Designing a minibinder against a haloacid dehalogenase

The target is (S)-2-haloacid dehalogenase from Sneathiella, an enzyme of a family that removes halogens from small organic acids. The binding site spans helices, loops and a little strand, and mixes hydrophobic side chains with charged ones.

Target sequence: MTNVTVKALLFDVFGTVTDWYSSVTREGEKISEKTGIDLLWGEFVRKWRTDGYLQALGEISTGRREIVPTAEIHKQKLLALLDEYGVGGLSDAEIDDFNMAWNRLDVWPDVPEGLSMLKADYLIIPFSNGDFRCLLDISRRNNLPWDGIISADFFKKVKPDPTIYHDAAELLQMPPDQIMMVACHSRDLQGAKNAGFHTAYVNRPLEYGPGVPPEDKPVRFDFDVDSFVDLAKALNSLKAKQNKER

The binder is a helical miniprotein of 67 residues that meets this site with its second and third helices and the loop between them.

Starting sequence: DEIERIIRLAEEVLRMAEEQGDEQFARIVRFYLRFVKEKPDKLPPKYRKALARDLEEIKRELERAAR

Folding the sequences together gives this model.
């Protein structure tokens, strides 16, 4: 058996790295504190994510909608939701500021330590449909030790386009079998697996907030862990075992 | 052109990040510069103006941090 060693880990960001539900909900609650509006911001934020962003990505991937920057997709849905929920009294500047909540996301508690551990042995790079600026803002806010950033914007494509994983490998100048995709979303990992990447599923049961379960994981991936720290430990154990067998 | 502008802006941002000792950010910008210089035709034309604008904003943020 040839011991092909993973050299780079590519990370999905929204949900996998970031707690977008809690982060954006808190910003909505600050709007309520300022304006007196009584709103269930959790529901608002879930719709913004699912009926806005994810729906638009689906339409783009089938050619029914033009590829545009993520911030524009977010703003179009924000305006529709503000109207639907009767949220008035926000200036254009306040609306634009709330739209930037997606750039001010907090990360899951395990992420800073887990990435620090992984960085010792691997290149660590986010690979996301989010805009370059959005990914950069999240990284700076959370002091994340990324070695680079890959936005789908770079390739005129969005996930789950099956060819985008090969584009990322080409950009890294690495064969697919030296790359591991890390995500909490099965469709992303299946796309990466089909391109020849190794795969790690990270369980994020609170991605959609308390009481709303995330997508089921119907298939097994190379690693199935509950945190980035657990992933780092699993990879260290595999590496130590391989070194002993030499 | 727009690609040359993006390269110059990214080089300025990199220099400022290095001067401020922000190595994590500098690493990200170096990675990005390599991509743009080696494969400029991979950048979609419709995002080039937005990217230049983003880099200009980042530059201004770094200038404010430096005082």

All structures and outcomes here are predictions, with no measured affinities behind them. Each variant is made from the running best and compared with it, beginning with the starting design.

The first variant is K39F, and predicted affinity increases. In the binder's loop, K39 forms a salt bridge with the target's E170. Phenylalanine gives up that charge pair and lies against both E170 and L171, while the binder's F31 picks up a contact with target I149. Covering the nonpolar L171 is probably worth more than the salt bridge. K39F is carried forward.

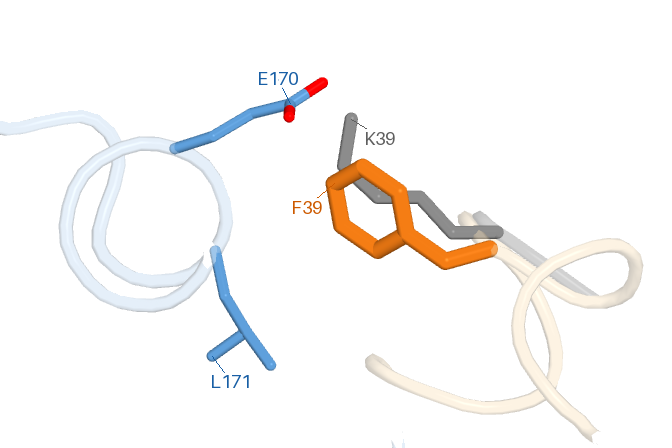
K39F beside target E170 and L171, with the old side chain in gray, the new one in orange and target residues in blue. These views use one predicted model apiece and draw its polar contacts as dashes; some don't hold up in repeat predictions, and the text doesn't count them.

With F25R+Y32N+I58A, the predicted effect is strongly negative. In the running best, F25 and Y32 on helix 2 cover the target's L136, R140, F132 and F154, and I58 on helix 3 rests against its R133. The variant cannot be placed reliably, so its contacts are unknown. Stripping away so much hydrophobic surface is a plausible cause, though no single substitution can be blamed.

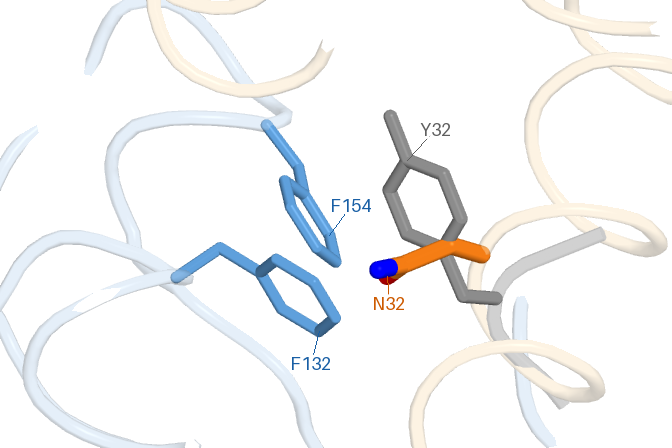
Y32N with target F132 and F154, the variant overlaid on the earlier design's pose.

Q24N+P44A+A65E is favored by the calculation. On helix 2, Q24 only grazes the target loop from N143 to P145, whereas the shorter asparagine hydrogen bonds to both the side chain and the backbone of N143. In the binder's loop, alanine keeps proline's contact with target K156. On helix 3, E65 makes a salt bridge to target R140, where alanine had no lasting contact. The new polar interactions may explain the gain, but their shares cannot be separated. All three substitutions join the running best.

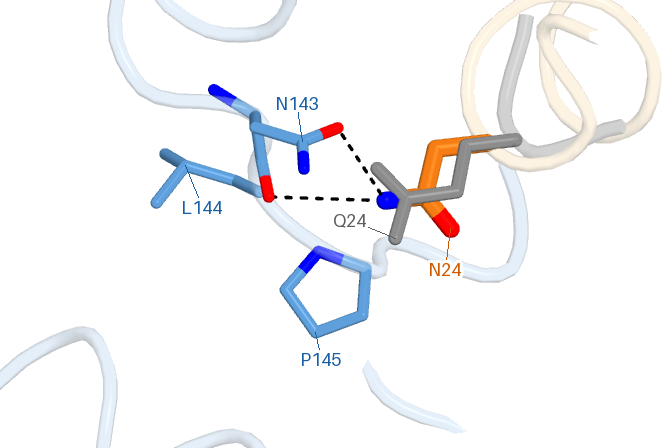
Q24N next to target N143, L144 and P145.

R34M leaves predicted affinity about the same. The arginine, on helix 2, only brushes the target's L171, and methionine finds no stable partner. This position seems peripheral, and R34 stays.

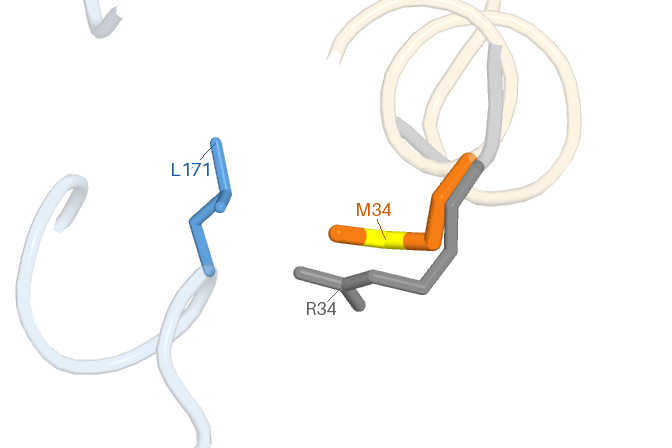
R34M and the target's L171.

Next comes R27Y, for which predicted affinity decreases sharply. R27 on helix 2 forms a salt bridge with the target's D147 and a hydrogen bond to the backbone of its W146. Tyrosine makes neither and only skims those residues. It does remove a positive charge from the neighborhood of target K119, but any relief appears small beside the lost interactions.

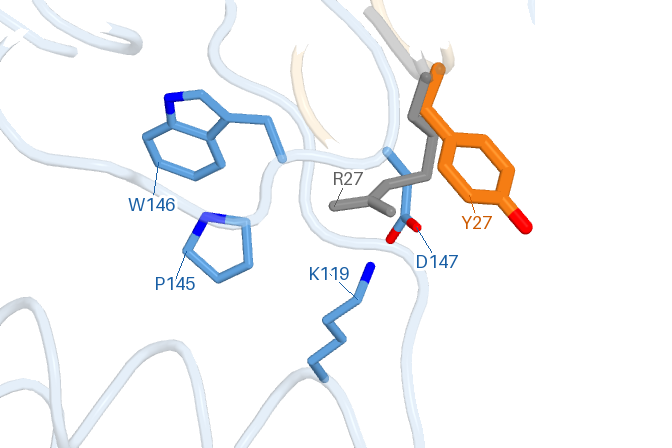
R27Y with target K119, P145, W146 and D147.

For Y32A+D54Q+E61D, the predicted effect is roughly neutral. Alanine at binder position 32 still touches the target's F132 but no longer reaches F154. On helix 3, Q54 adds a hydrogen bond to the backbone of target R133, and D61 preserves the salt bridge that glutamate made with that arginine. A loss and a gain may be cancelling, or each change may matter little. The running best is unchanged.

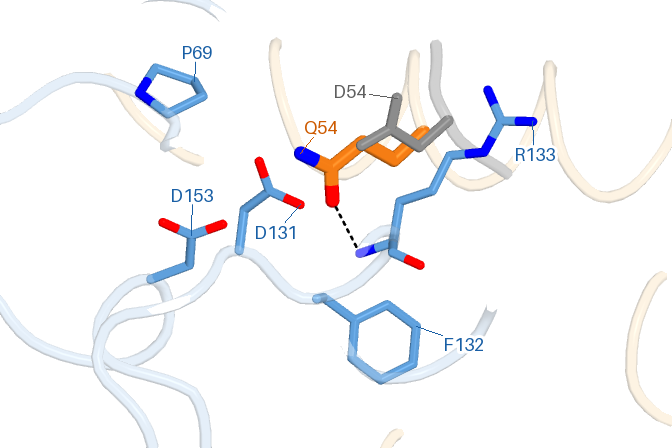
D54Q among target P69, D131, F132, R133 and D153.

The calculation disfavors D22S+F25L+K42L. Serine loses the faint contact that the binder's loop residue D22 had with target R140. Leucine at position 25 keeps target L136 but also lets go of R140. At loop position 42, leucine still lies against target F155, yet cannot replace lysine's salt bridges to D167 and E170. The binder's N24 loses its hydrogen bond to the target backbone too, so several losses could contribute.

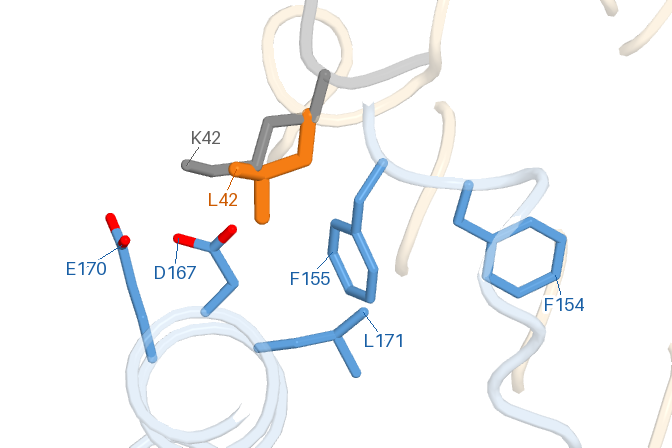
K42L with target F154, F155, D167, E170 and L171.

K46F+I58S+E61R, all on helix 3, has a strongly negative predicted effect. Beforehand, K46 pairs with the target's E66, while I58 leans on target R133 and E61 forms a salt bridge with it. No trustworthy arrangement of the complex emerges afterward. Chemistry suggests an explanation: two charge pairs and a hydrophobic side chain disappear, and a positive charge arrives opposite an arginine.

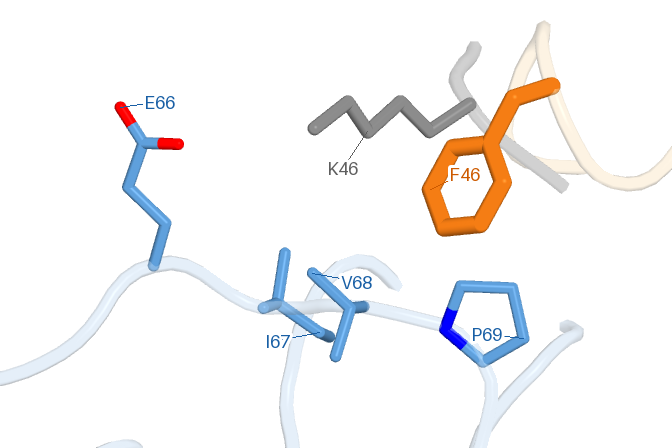
K46F and target E66, I67, V68 and P69.

With D22Q+D54Q+L62Y, predicted affinity decreases. Q22 remains at the fringe of target R140, Q54 again hydrogen bonds to the backbone of target R133, and Y62 on helix 3 meets R140 more fully than leucine did. These local contacts do not explain the decline. The cost may lie elsewhere, since the binder's I28, P45 and K46 lose their contacts with target L136, K156 and E66, respectively.

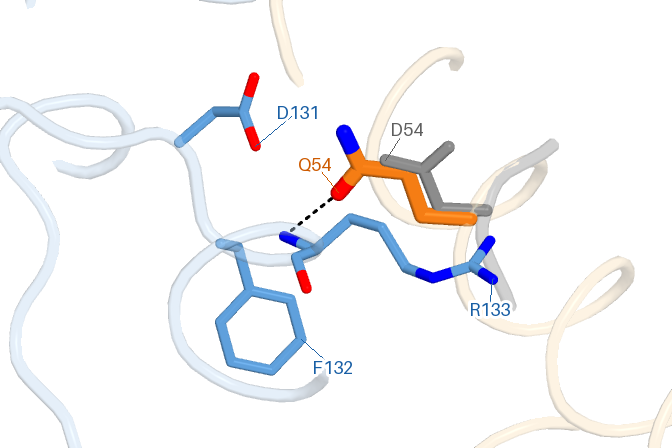
D54Q beside target D131, F132 and R133.

The single substitution E57W is heavily disfavored by the calculation. E57 on helix 3 forms a salt bridge with the target's R133. Tryptophan can lie against that arginine but offers no opposite charge. Distant contacts also go, including the hydrogen bond from the binder's N24 to the backbone of target N143. The missing charge, a shift caused by the bulky ring, or both could be responsible.

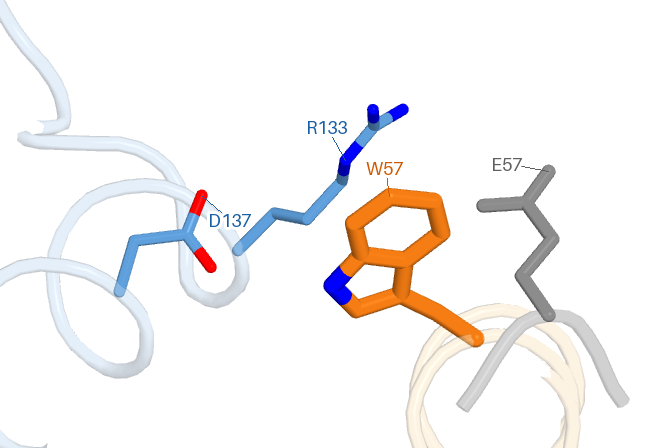
E57W with target R133 and D137, the old binder overlaid on the new pose.

R27K produces essentially no change in predicted affinity. Lysine keeps the salt bridge to target D147 while giving up arginine's hydrogen bond to the W146 backbone. Set beside R27Y, this suggests that the positive charge matters more than that hydrogen bond. The running best keeps R27.

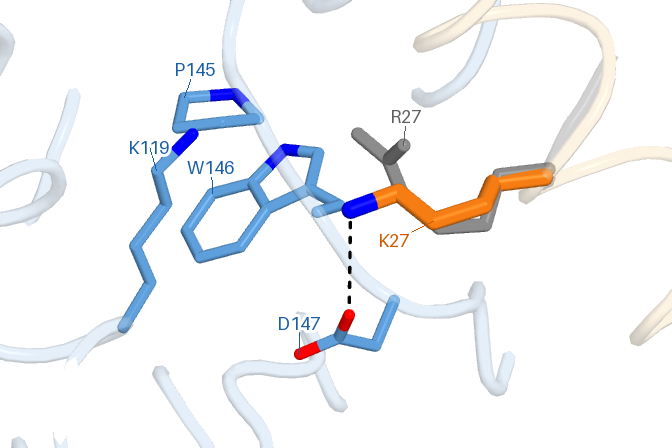
R27K near target K119, P145, W146 and D147.

Under R27F+F35I+L51M, predicted affinity decreases steeply. Besides removing the partner of target D147, this variant alters F35 on helix 2, which covers target F154 and L171, and L51 on helix 3, which touches target F132. The modelled complex is too uncertain to show new contacts. The result fits a need for positive charge at position 27, although the other two substitutions may add to the damage.

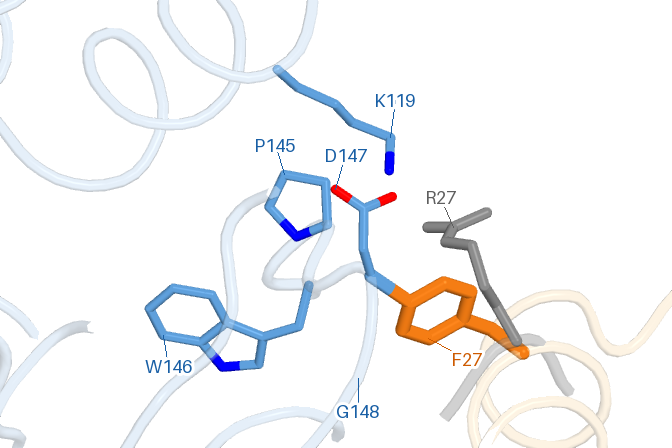
R27F with target K119 and the stretch from P145 to G148.

For V29I+D54Q+E61D, the predicted effect is positive. V29 on helix 2 has no consistent contact with the target, and the slightly larger isoleucine just reaches its F132 and L136. Q54 adds the hydrogen bond to the backbone of target R133, and D61 retains the salt bridge to its side chain. Elsewhere, some contacts come and others go.

The same two helix 3 substitutions made no net difference alongside Y32A. Adding I29, keeping Y32, or both could therefore account for the contrast. This variant becomes the running best.

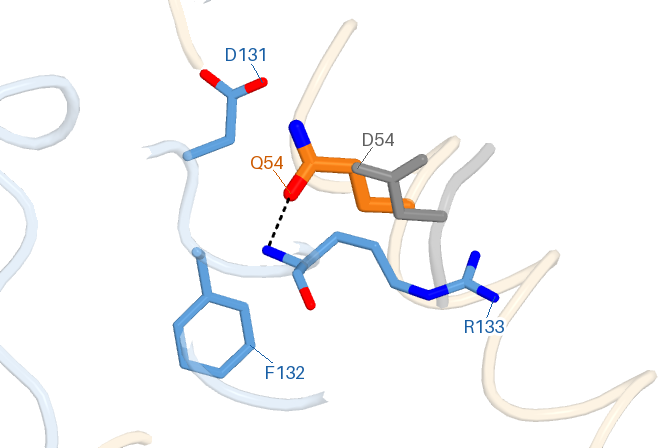
D54Q and the target's D131, F132 and R133.

M16L+L43I+Y47H is disfavored by the calculation. Position 16, on helix 1, has no stable target contact with either side chain. In the loop, L43 sits against target F154, which isoleucine hardly reaches. Y47 on helix 3 spans target D153, F154 and K156, whereas histidine only grazes D153. A backbone hydrogen bond between the binder's A44 and target F154 is lost as well, suggesting a looser fit around that phenylalanine.

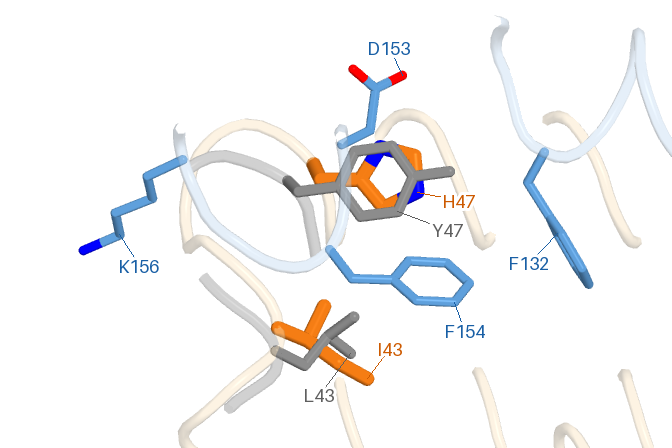
Y47H and L43I with target F132, D153, F154 and K156.

With F35V, predicted affinity holds about level. Valine keeps the contact with target L171 and loses the one with F154, while several other binder residues adjust their contacts. A smaller hydrophobic side chain seems sufficient here, but it brings no clear advantage, so F35 remains.

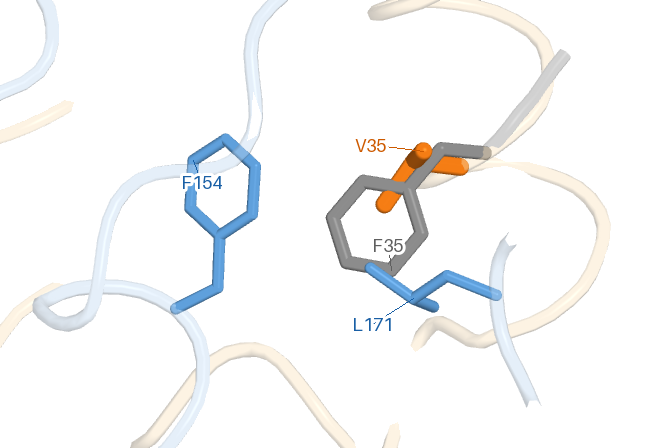
F35V beside target F154 and L171.

Y32W+I58S+E65Q has a large negative predicted effect. Tryptophan touches the same target residues as tyrosine, F132 and F154. Serine gives up the packing of I58 against target R133 and L136, leaving only a slight touch on L136, and Q65 reduces the salt bridge with target R140 to a hydrogen bond. Every variant that shrinks I58 fares very poorly, which points toward that position, though it is never changed alone.

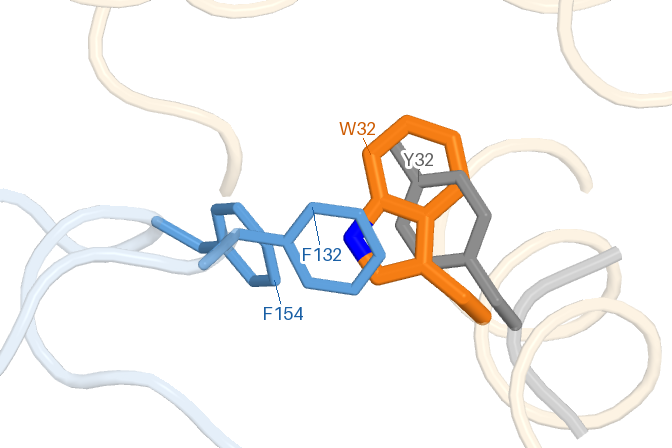
Y32W with target F132 and F154.

The best design overall is the one produced by V29I+D54Q+E61D. Relative to the start it carries Q24N+V29I+K39F+P44A+D54Q+E61D+A65E, and its predicted affinity is much higher, with a confidently modelled interface.

Final sequence: DEIERIIRLAEEVLRMAEEQGDENFARIIRFYLRFVKEFPDKLAPKYRKALARQLEEIKRDLEREAR

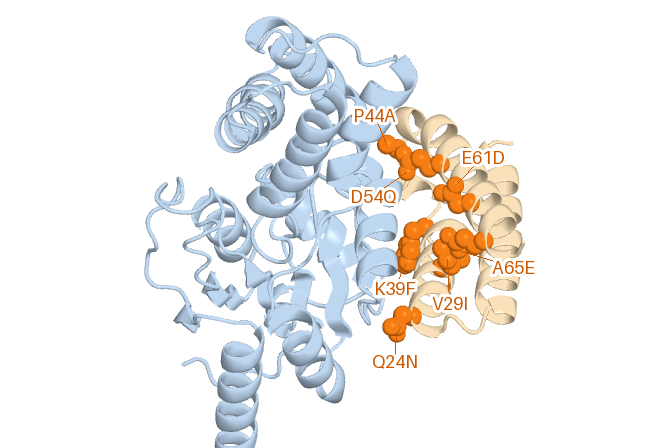
The whole final complex, with the target in pale blue, the binder in pale orange and side chains that differ from the start as orange spheres.

Against this target, the predictions favor a hydrophobic face on helix 2. The binder's F25, I28, F31, Y32 and F35 cover the target's F132, L136, I149, I150, F154 and L171, though the roles of I28 and F31 rest on modelled contacts alone. Position 35 tolerates valine, and loop position 39 does better with phenylalanine than with lysine. The binder's L43, A44 and Y47 close around target F154, and a sizeable nonpolar side chain at position 58 appears valuable beside target R133 and L136.

Around that face, the predictions favor matched charges and hydrogen bonds. Binder position 27 suits arginine or lysine near target D147, and K42 pairs with target E170. On helix 3, acids at 57, 61 and 65 meet the target's R133 and R140. Amides at 24 and 54 reach the target's backbone, although their benefit is seen only in combination with other substitutions.

The clearest things to avoid are aromatic replacements for the charges at 27 and 57. Combinations that shrink I58, replace F25 or thin the packing from L43 and Y47 are also disfavored by the calculation.